# Mutating a minibinder against a blue copper domain protein

The target is a blue (type 1) copper domain-containing protein from Candidatus Nitrosotenuis sp.

Target sequence: MASDKVTVEMAKGAASNTSCADKCYIPNDVQVKVGGTVTWKNADTAAHTVTSGKDATSDGLFDSGMVMVGKTFSYKFDKAGTYDYYCMVHPWMTGKVTAS

Starting design: SADAFQEFFRWLEREKGPEAREAMWQLVRLAARGGDPEQLEDPELRRRFPDLWEDPEFRRRRRAFVRYMREQRRRYLQ

Structure prediction before any mutation:
Amino acid sequence: MASDKVTVEMAKGAASNTSCADKCYIPNDVQVKVGGTVTWKNADTAAHTVTSGKDATSDGLFDSGMVMVGKTFSYKFDKAGTYDYYCMVHPWMTGKVTAS
Amino acid sequence: SADAFQEFFRWLEREKGPEAREAMWQLVRLAARGGDPEQLEDPELRRRFPDLWEDPEFRRRRRAFVRYMREQRRRYLQ
């Protein structure tokens, strides 16, 4: 169910595979408790972002900046809701966090 | 390429230190807006990072990076 901490992987090969679908960010659809933290770890060979928004359009709620190869980004979700996100460089890469 | 993309950011951070991260982020945002890679200009970015913006090596890498960004968006929109 919902956790206090979740780790999401930016999958190896995601930058070169426009069809990675729900395997670009793994797990693709995650649940955390309100106040919980999600940590993204870049296991790919290209830099990525975790940018809140949908359809390659930022909504301004959060943005990791460039998460370099092997690095992480963590974000604490203090408000309940559903948060879509994508990679600003590779916009086919999408994911979702639900805080409840 | 993804390797060249990653190497550009490593080069930028190595050559210009911590302020390079902010310049890199603003460049990503600028490139995401589109435009001609050969004529890419942002008066605010140039003003904030004048030595970097005029560096010939940065200009070469900036062009390649913007082309990469444009190609990724094209692949997404096709």

The structures here are computed rather than measured, and every effect on binding is a judgment drawn from how a structure prediction model rates the interface.

## Round 1: M69F

M69F, in the binder's fourth helix, comes out ahead of the starting design in the prediction. Met69 rests against target Val89, and the phenylalanine keeps that partner. A rigid ring may cover the valine better in this setting, but the contacts do not really explain the gain. Some even disappear, as binder Phe9, Trp25 and Tyr68 let go of target Met68, Asp63 and Val89, respectively. This variant becomes the working design.

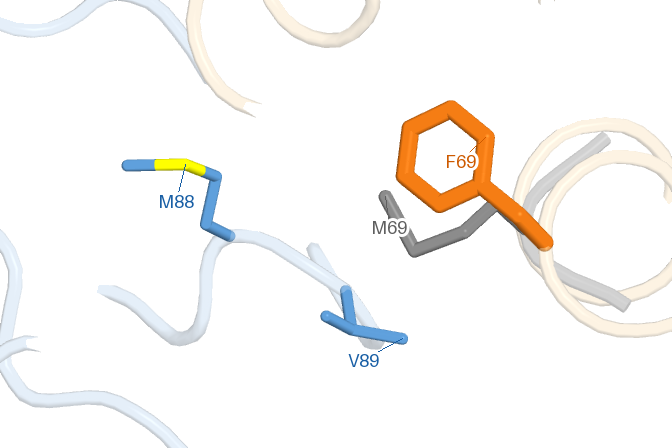
M69F beside target Met88 and Val89, with the old side chain in gray, the new one in orange and the target's residues in blue. Here and below, any dashes link polar atoms that lie close in one sampled model; the description keeps to bonds found in a majority of the models.

## Round 2: F5T and W25M

Adding F5T in the first helix and W25M in the second puts the design ahead again in the prediction. Thr5 keeps the phenylalanine's contacts with target Ala47 and Met66 but no longer reaches Val89. Met25 stays against target Gly65, Met66 and Met88, giving up Thr49.

Elsewhere, binder Arg21 gains a hydrogen bond to the backbone of target Met66, while binder Phe9 and Tyr68 recover target Met68 and Val89. Trimming two bulky aromatics may let the helices settle more comfortably, though neither mutation can take the credit alone. Both are carried forward.

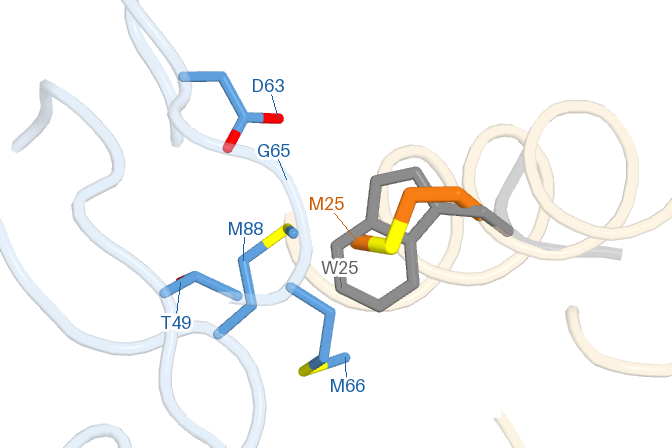
W25M with target Thr49, Asp63, Gly65, Met66 and Met88.

## Round 3: Y68V

With Y68V, in the fourth helix, the prediction falls far behind the working design. Tyr68 lies against target Val89 and His90 and hydrogen-bonds to the histidine, whereas valine makes no lasting contact. Binder Val28 and Leu77 pick up target Met88 and Ala56, but binder Thr5, Gln6 and Gln72 each lose a partner. Valine's short reach and modest helix propensity could both contribute. Tyr68 stays.

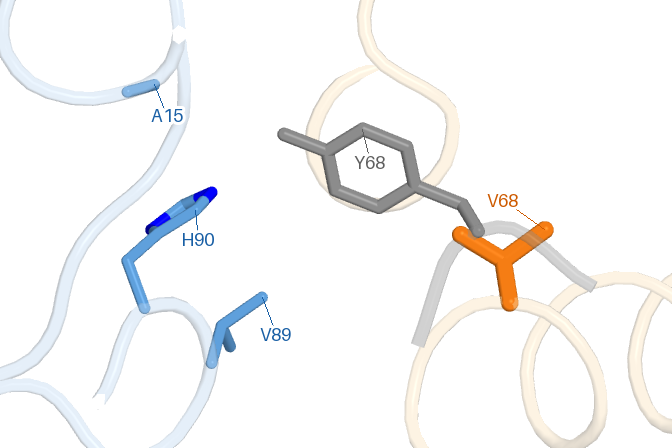
Y68V near target Ala15, Val89 and His90.

## Round 4: F9L

F9L comes out far behind in the prediction. Phe9, in the first helix, sits against target Met66 and Met68, and with leucine the model cannot place the binder reliably. Methionine side chains pair well with aromatic faces, so hydrophobicity alone is probably not enough here. The mutation is dropped.

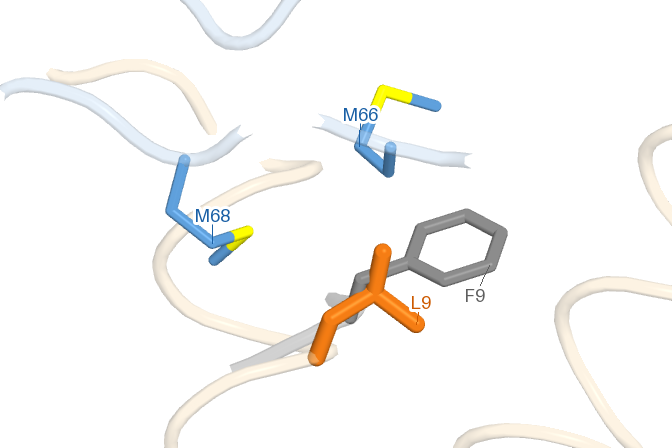
F9L beside target Met66 and Met68.

## Round 5: M25I and R29K

Together, M25I and R29K in the second helix leave the design far behind in the prediction. In the working design, Met25 lies across target Gly65, Met66 and Met88, while Arg29 touches Met88 and forms a salt bridge with target Asp63. The variant has no dependable docking arrangement. Isoleucine brings bulk close to the backbone, and lysine keeps the charge but lacks arginine's broad, flat guanidinium group. Either could matter, and neither is kept.

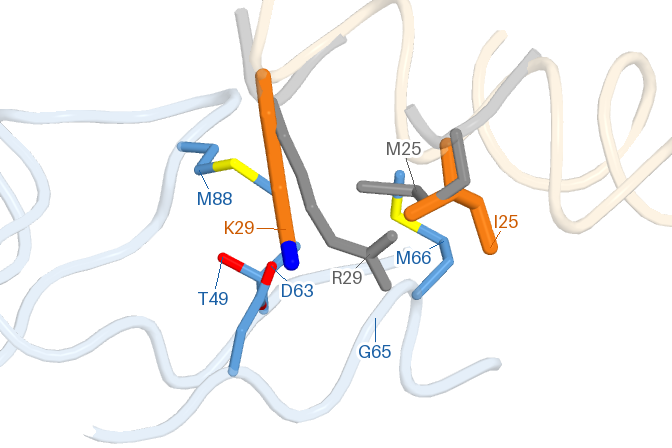
R29K and M25I laid onto the earlier design's pose, with target Thr49, Asp63, Gly65, Met66 and Met88.

## Round 6: Y68Q and Q72F

The pair Y68Q and Q72F, a turn apart on the fourth helix, comes out behind in the prediction. Gln68 only grazes target Val89 and loses the tyrosine's hydrogen bond to His90. Phe72 meets the same target residues as the glutamine it replaces, Val89, His90 and Trp92, so the ring brings no new partner.

The first helix also changes its contacts: binder Thr5 trades target Ala47 for Val89, and binder Gln6 leaves target Met68 for Ala46 and the Ala47 backbone. Binder Tyr76 loses target Ala56. The cost cannot be assigned to either mutation, and the working design stands.

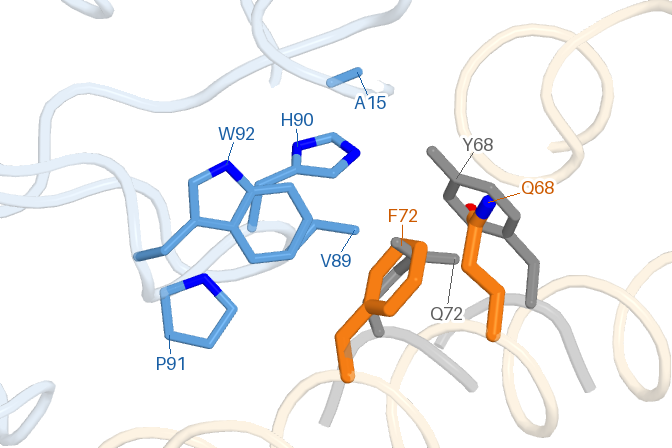
Q72F and Y68Q with target Ala15, Val89, His90, Pro91 and Trp92.

## Round 7: Y76E

Y76E, near the end of the fourth helix, lands far behind in the prediction. The tyrosine covers a largely nonpolar patch made of target Ala56, Pro91 and Trp92, and with glutamate the binder's placement becomes uncertain. Proline and tryptophan are good partners for an aromatic ring, whereas a carboxylate would likely give up water there for little return. Tyr76 is retained.

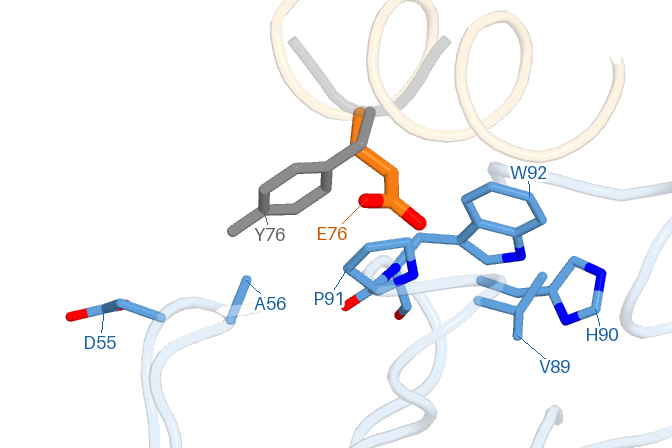
Y76E laid onto the earlier design's pose, with target Asp55, Ala56, Val89, His90, Pro91 and Trp92.

## Round 8: F9R

The prediction puts F9R far behind the working design. The phenylalanine's contacts with target Met66 and Met68 give way to a complex the model cannot settle on. Arginine has length and a flat end, but its charge presumably suits the methionines poorly. Phe9 remains.

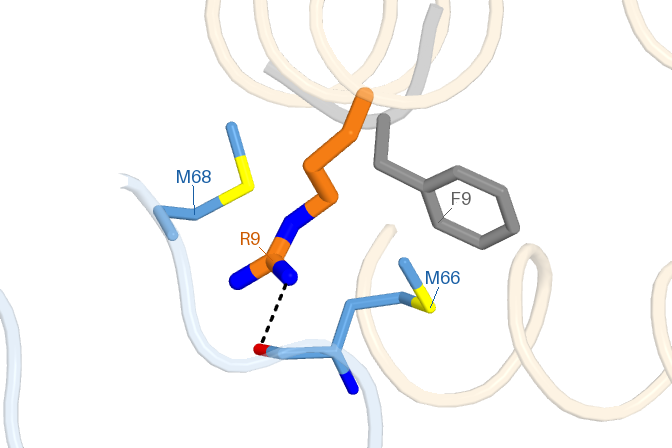
F9R beside target Met66 and Met68.

## Round 9: D3Q and R75M

Combining D3Q, in the loop before the first helix, with R75M in the fourth sends the design far behind in the prediction. Asp3 touches target Ala46 and Arg75 touches target Thr18, but the variant yields no trustworthy arrangement. Those modest contacts do not explain so large a drop. Each mutation removes a charge, and an aspartate can also stabilize the start of a helix, but their effects cannot be separated. Both are discarded.

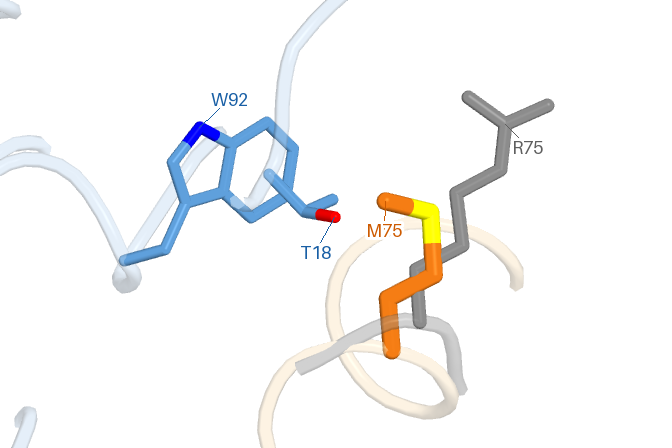
R75M laid onto the earlier design's pose, with target Thr18 and Trp92.

## Round 10: M25L

M25L on its own comes out far behind in the prediction. Where methionine spans target Gly65, Met66 and Met88, leucine just brushes Gly65, and the binder shifts on the target. Binder Thr5, Gln6 and Arg29 lose target Ala47, Met68 and Met88, respectively. Since tryptophan also reaches across this surface, the likely problem is that leucine is too short and stubby, which would fit the isoleucine variant too. Met25 stays.

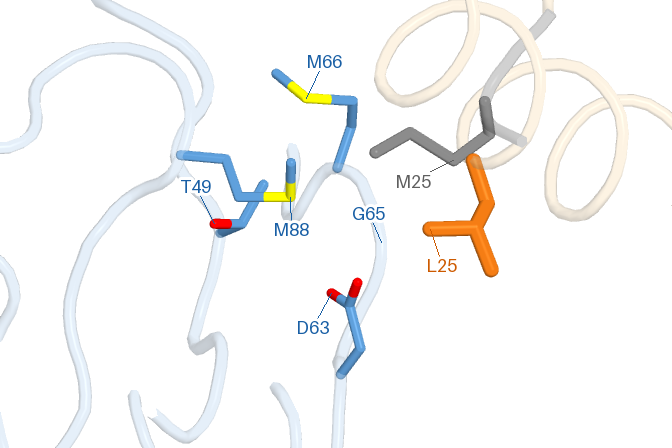
M25L with target Thr49, Asp63, Gly65, Met66 and Met88.

## Round 11: A32V

A32V, further along the second helix, moves the design ahead in the prediction. Alanine and valine both touch target Met88, while binder Met25 loses its contact with that residue. The larger valine may fill the space beside Met88 more fully, although no new partner appears to confirm this. Val32 joins the working design.

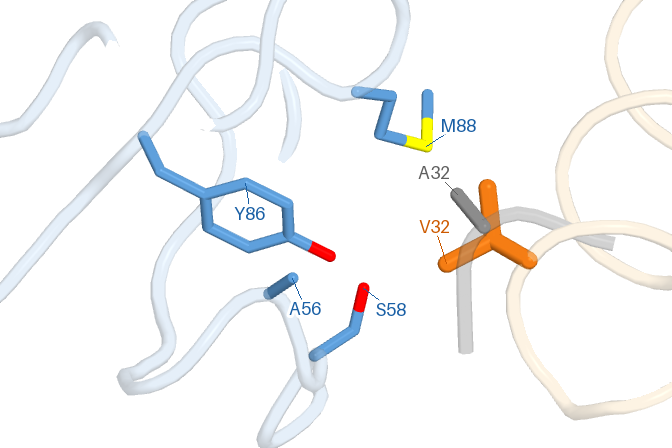
A32V with target Ala56, Ser58, Tyr86 and Met88.

## Round 12: F9D

With F9D, the design ends up far behind in the prediction. The ring against target Met66 and Met68 is gone, and no convincing complex emerges. Aspartate is short and charged, so it probably offers the methionines little to lie against. The mutation is not kept.

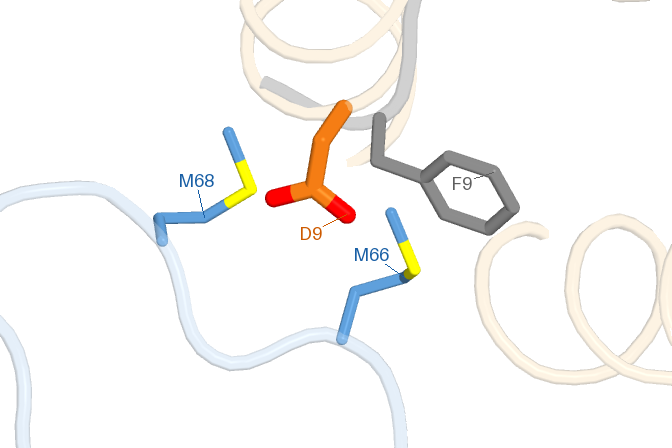
F9D beside target Met66 and Met68.

## Round 13: F9W, R73Y and R75M

The combination of F9W, R73Y and R75M trails far behind in the prediction. Beforehand, Phe9 meets target Met66 and Met68. On the fourth helix, Arg73 hydrogen-bonds to the backbone of target Met88 and touches Pro91, while Arg75 lies against target Thr18 and Trp92. Afterward, the binder has no well-defined position. Tryptophan may be too large, or losing the arginines may be what matters. R75M has now appeared in two poorly rated variants, but never alone. The working design is unchanged.

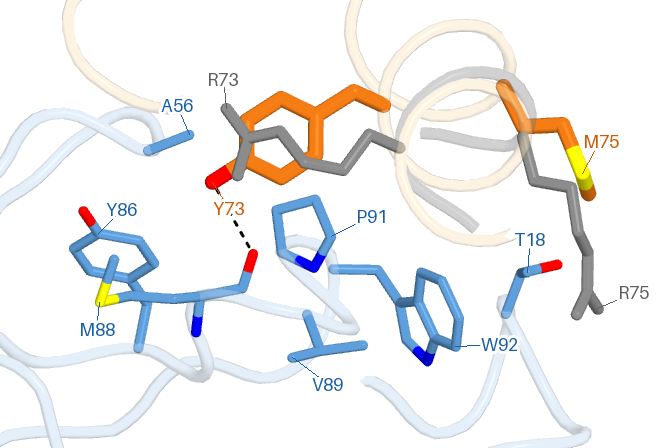
R73Y and R75M with target Thr18, Ala56, Tyr86, Met88, Val89, Pro91 and Trp92.

## Round 14: V32A, Y68H and F69M

V32A, Y68H and F69M together come out ahead in the prediction. Two of these restore starting residues, and their partners are unchanged: Ala32 touches target Met88, and Met69 touches target Val89. His68 only skims Val89 and lacks the tyrosine's hydrogen bond to target His90, so that bond is evidently dispensable in this setting.

Binder Val28 now reaches target Met66 and Met88, and binder Arg75 gains a hydrogen bond to the backbone of target Ala15, while binder Arg73 loses Met88 and Pro91. A small reseating of the helices may account for the gain. The earlier advantages of Val32 and Phe69 may depend on their neighbors, or may simply be outweighed here. All three mutations are carried forward.

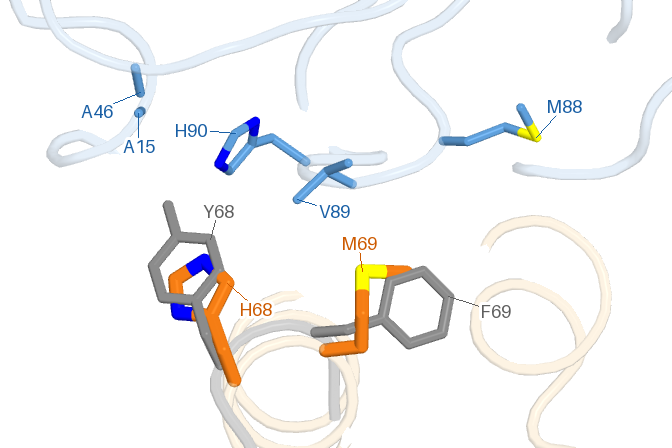
Y68H and F69M with target Ala15, Ala46, Met88, Val89 and His90.

## Round 15: F9Y and R75H

F9Y with R75H comes out far behind in the prediction. The positions involved are those holding target Met66 and Met68 (Phe9) and target Thr18, Trp92 and the Ala15 backbone (Arg75), and the variant cannot be docked with confidence. Tyrosine adds a polar hydroxyl beside the methionines, and histidine probably lacks arginine's reach. Either could be responsible, and both are dropped.

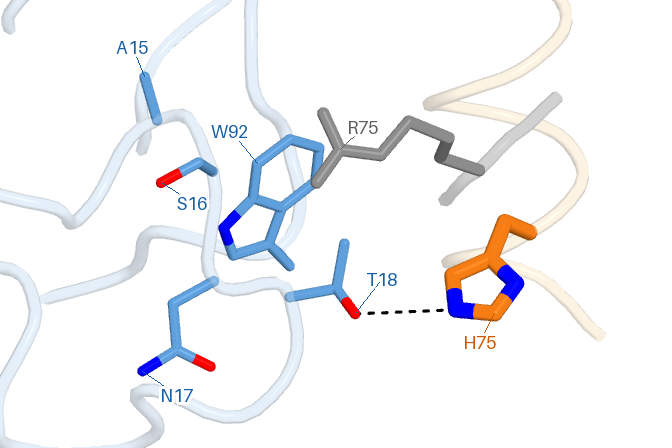
R75H with target Ala15, Ser16, Asn17, Thr18 and Trp92.

## Round 16: E22Q and Q72N

The prediction leaves E22Q with Q72N far behind the working design. Glu22, in the second helix, makes only glancing contact with target Gly65, while Gln72 lies against target Val89 and His90. The variant's placement is unresolved. Asparagine is shorter than glutamine and less suited to a helix, which makes it a plausible cause, but the lost charge at binder position 22 cannot be excluded. Neither is adopted.

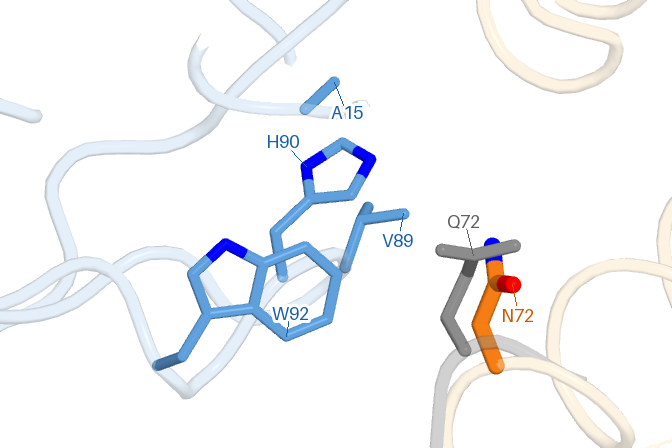
Q72N laid onto the earlier design's pose, with target Ala15, Val89, His90 and Trp92.

## The final design

The best design overall is the one from round 14, which differs from the start by F5T, W25M and Y68H. It comes out far ahead of the starting design in the prediction, and its interface is modelled with confidence.

Final sequence: SADATQEFFRWLEREKGPEAREAMMQLVRLAARGGDPEQLEDPELRRRFPDLWEDPEFRRRRRAFVRHMREQRRRYLQ

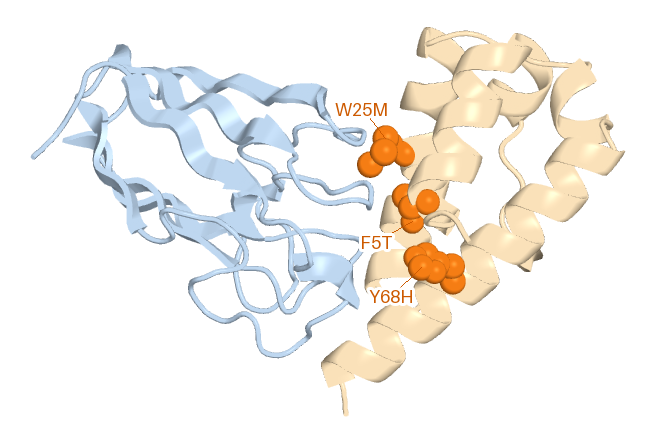
The final complex, with the target in pale blue, the binder in pale orange and the side chains that differ from the start as orange spheres.

## What this target wants from a binder

The predictions favor closely fitting nonpolar side chains against the target's loops, with the clearest evidence at three binder positions. Position 9 favors phenylalanine against target Met66 and Met68. Leucine, arginine and aspartate each fare badly there, as do combinations containing tryptophan or tyrosine. Position 25 favors a long, flexible methionine over target Gly65 and Met66, with leucine to be avoided. Position 76 favors tyrosine over glutamate against target Ala56, Pro91 and Trp92.

Around target Met88 and Val89, the preference is for hydrophobic residues with some latitude in size: Val28, alanine or valine at binder position 32, and methionine or phenylalanine at 69. Binder position 68 accommodates tyrosine or, in the final combination, histidine, but valine is strongly disfavored. The small Thr5 suffices beside target Ala47 and Met66.

Polar binder residues complete the modelled interface. Asp3, Gln6, Arg21 and Arg75 hydrogen-bond to the target backbone at Ala47, Val69, Met66 and Ala15, respectively. Arg29 pairs with target Asp63, and Gln72 lies along target Val89 and His90. None is tested alone, but every variant that alters Asp3, Arg29, Gln72 or Arg75 falls behind, so the predictions favor keeping them and treating even conservative swaps with caution.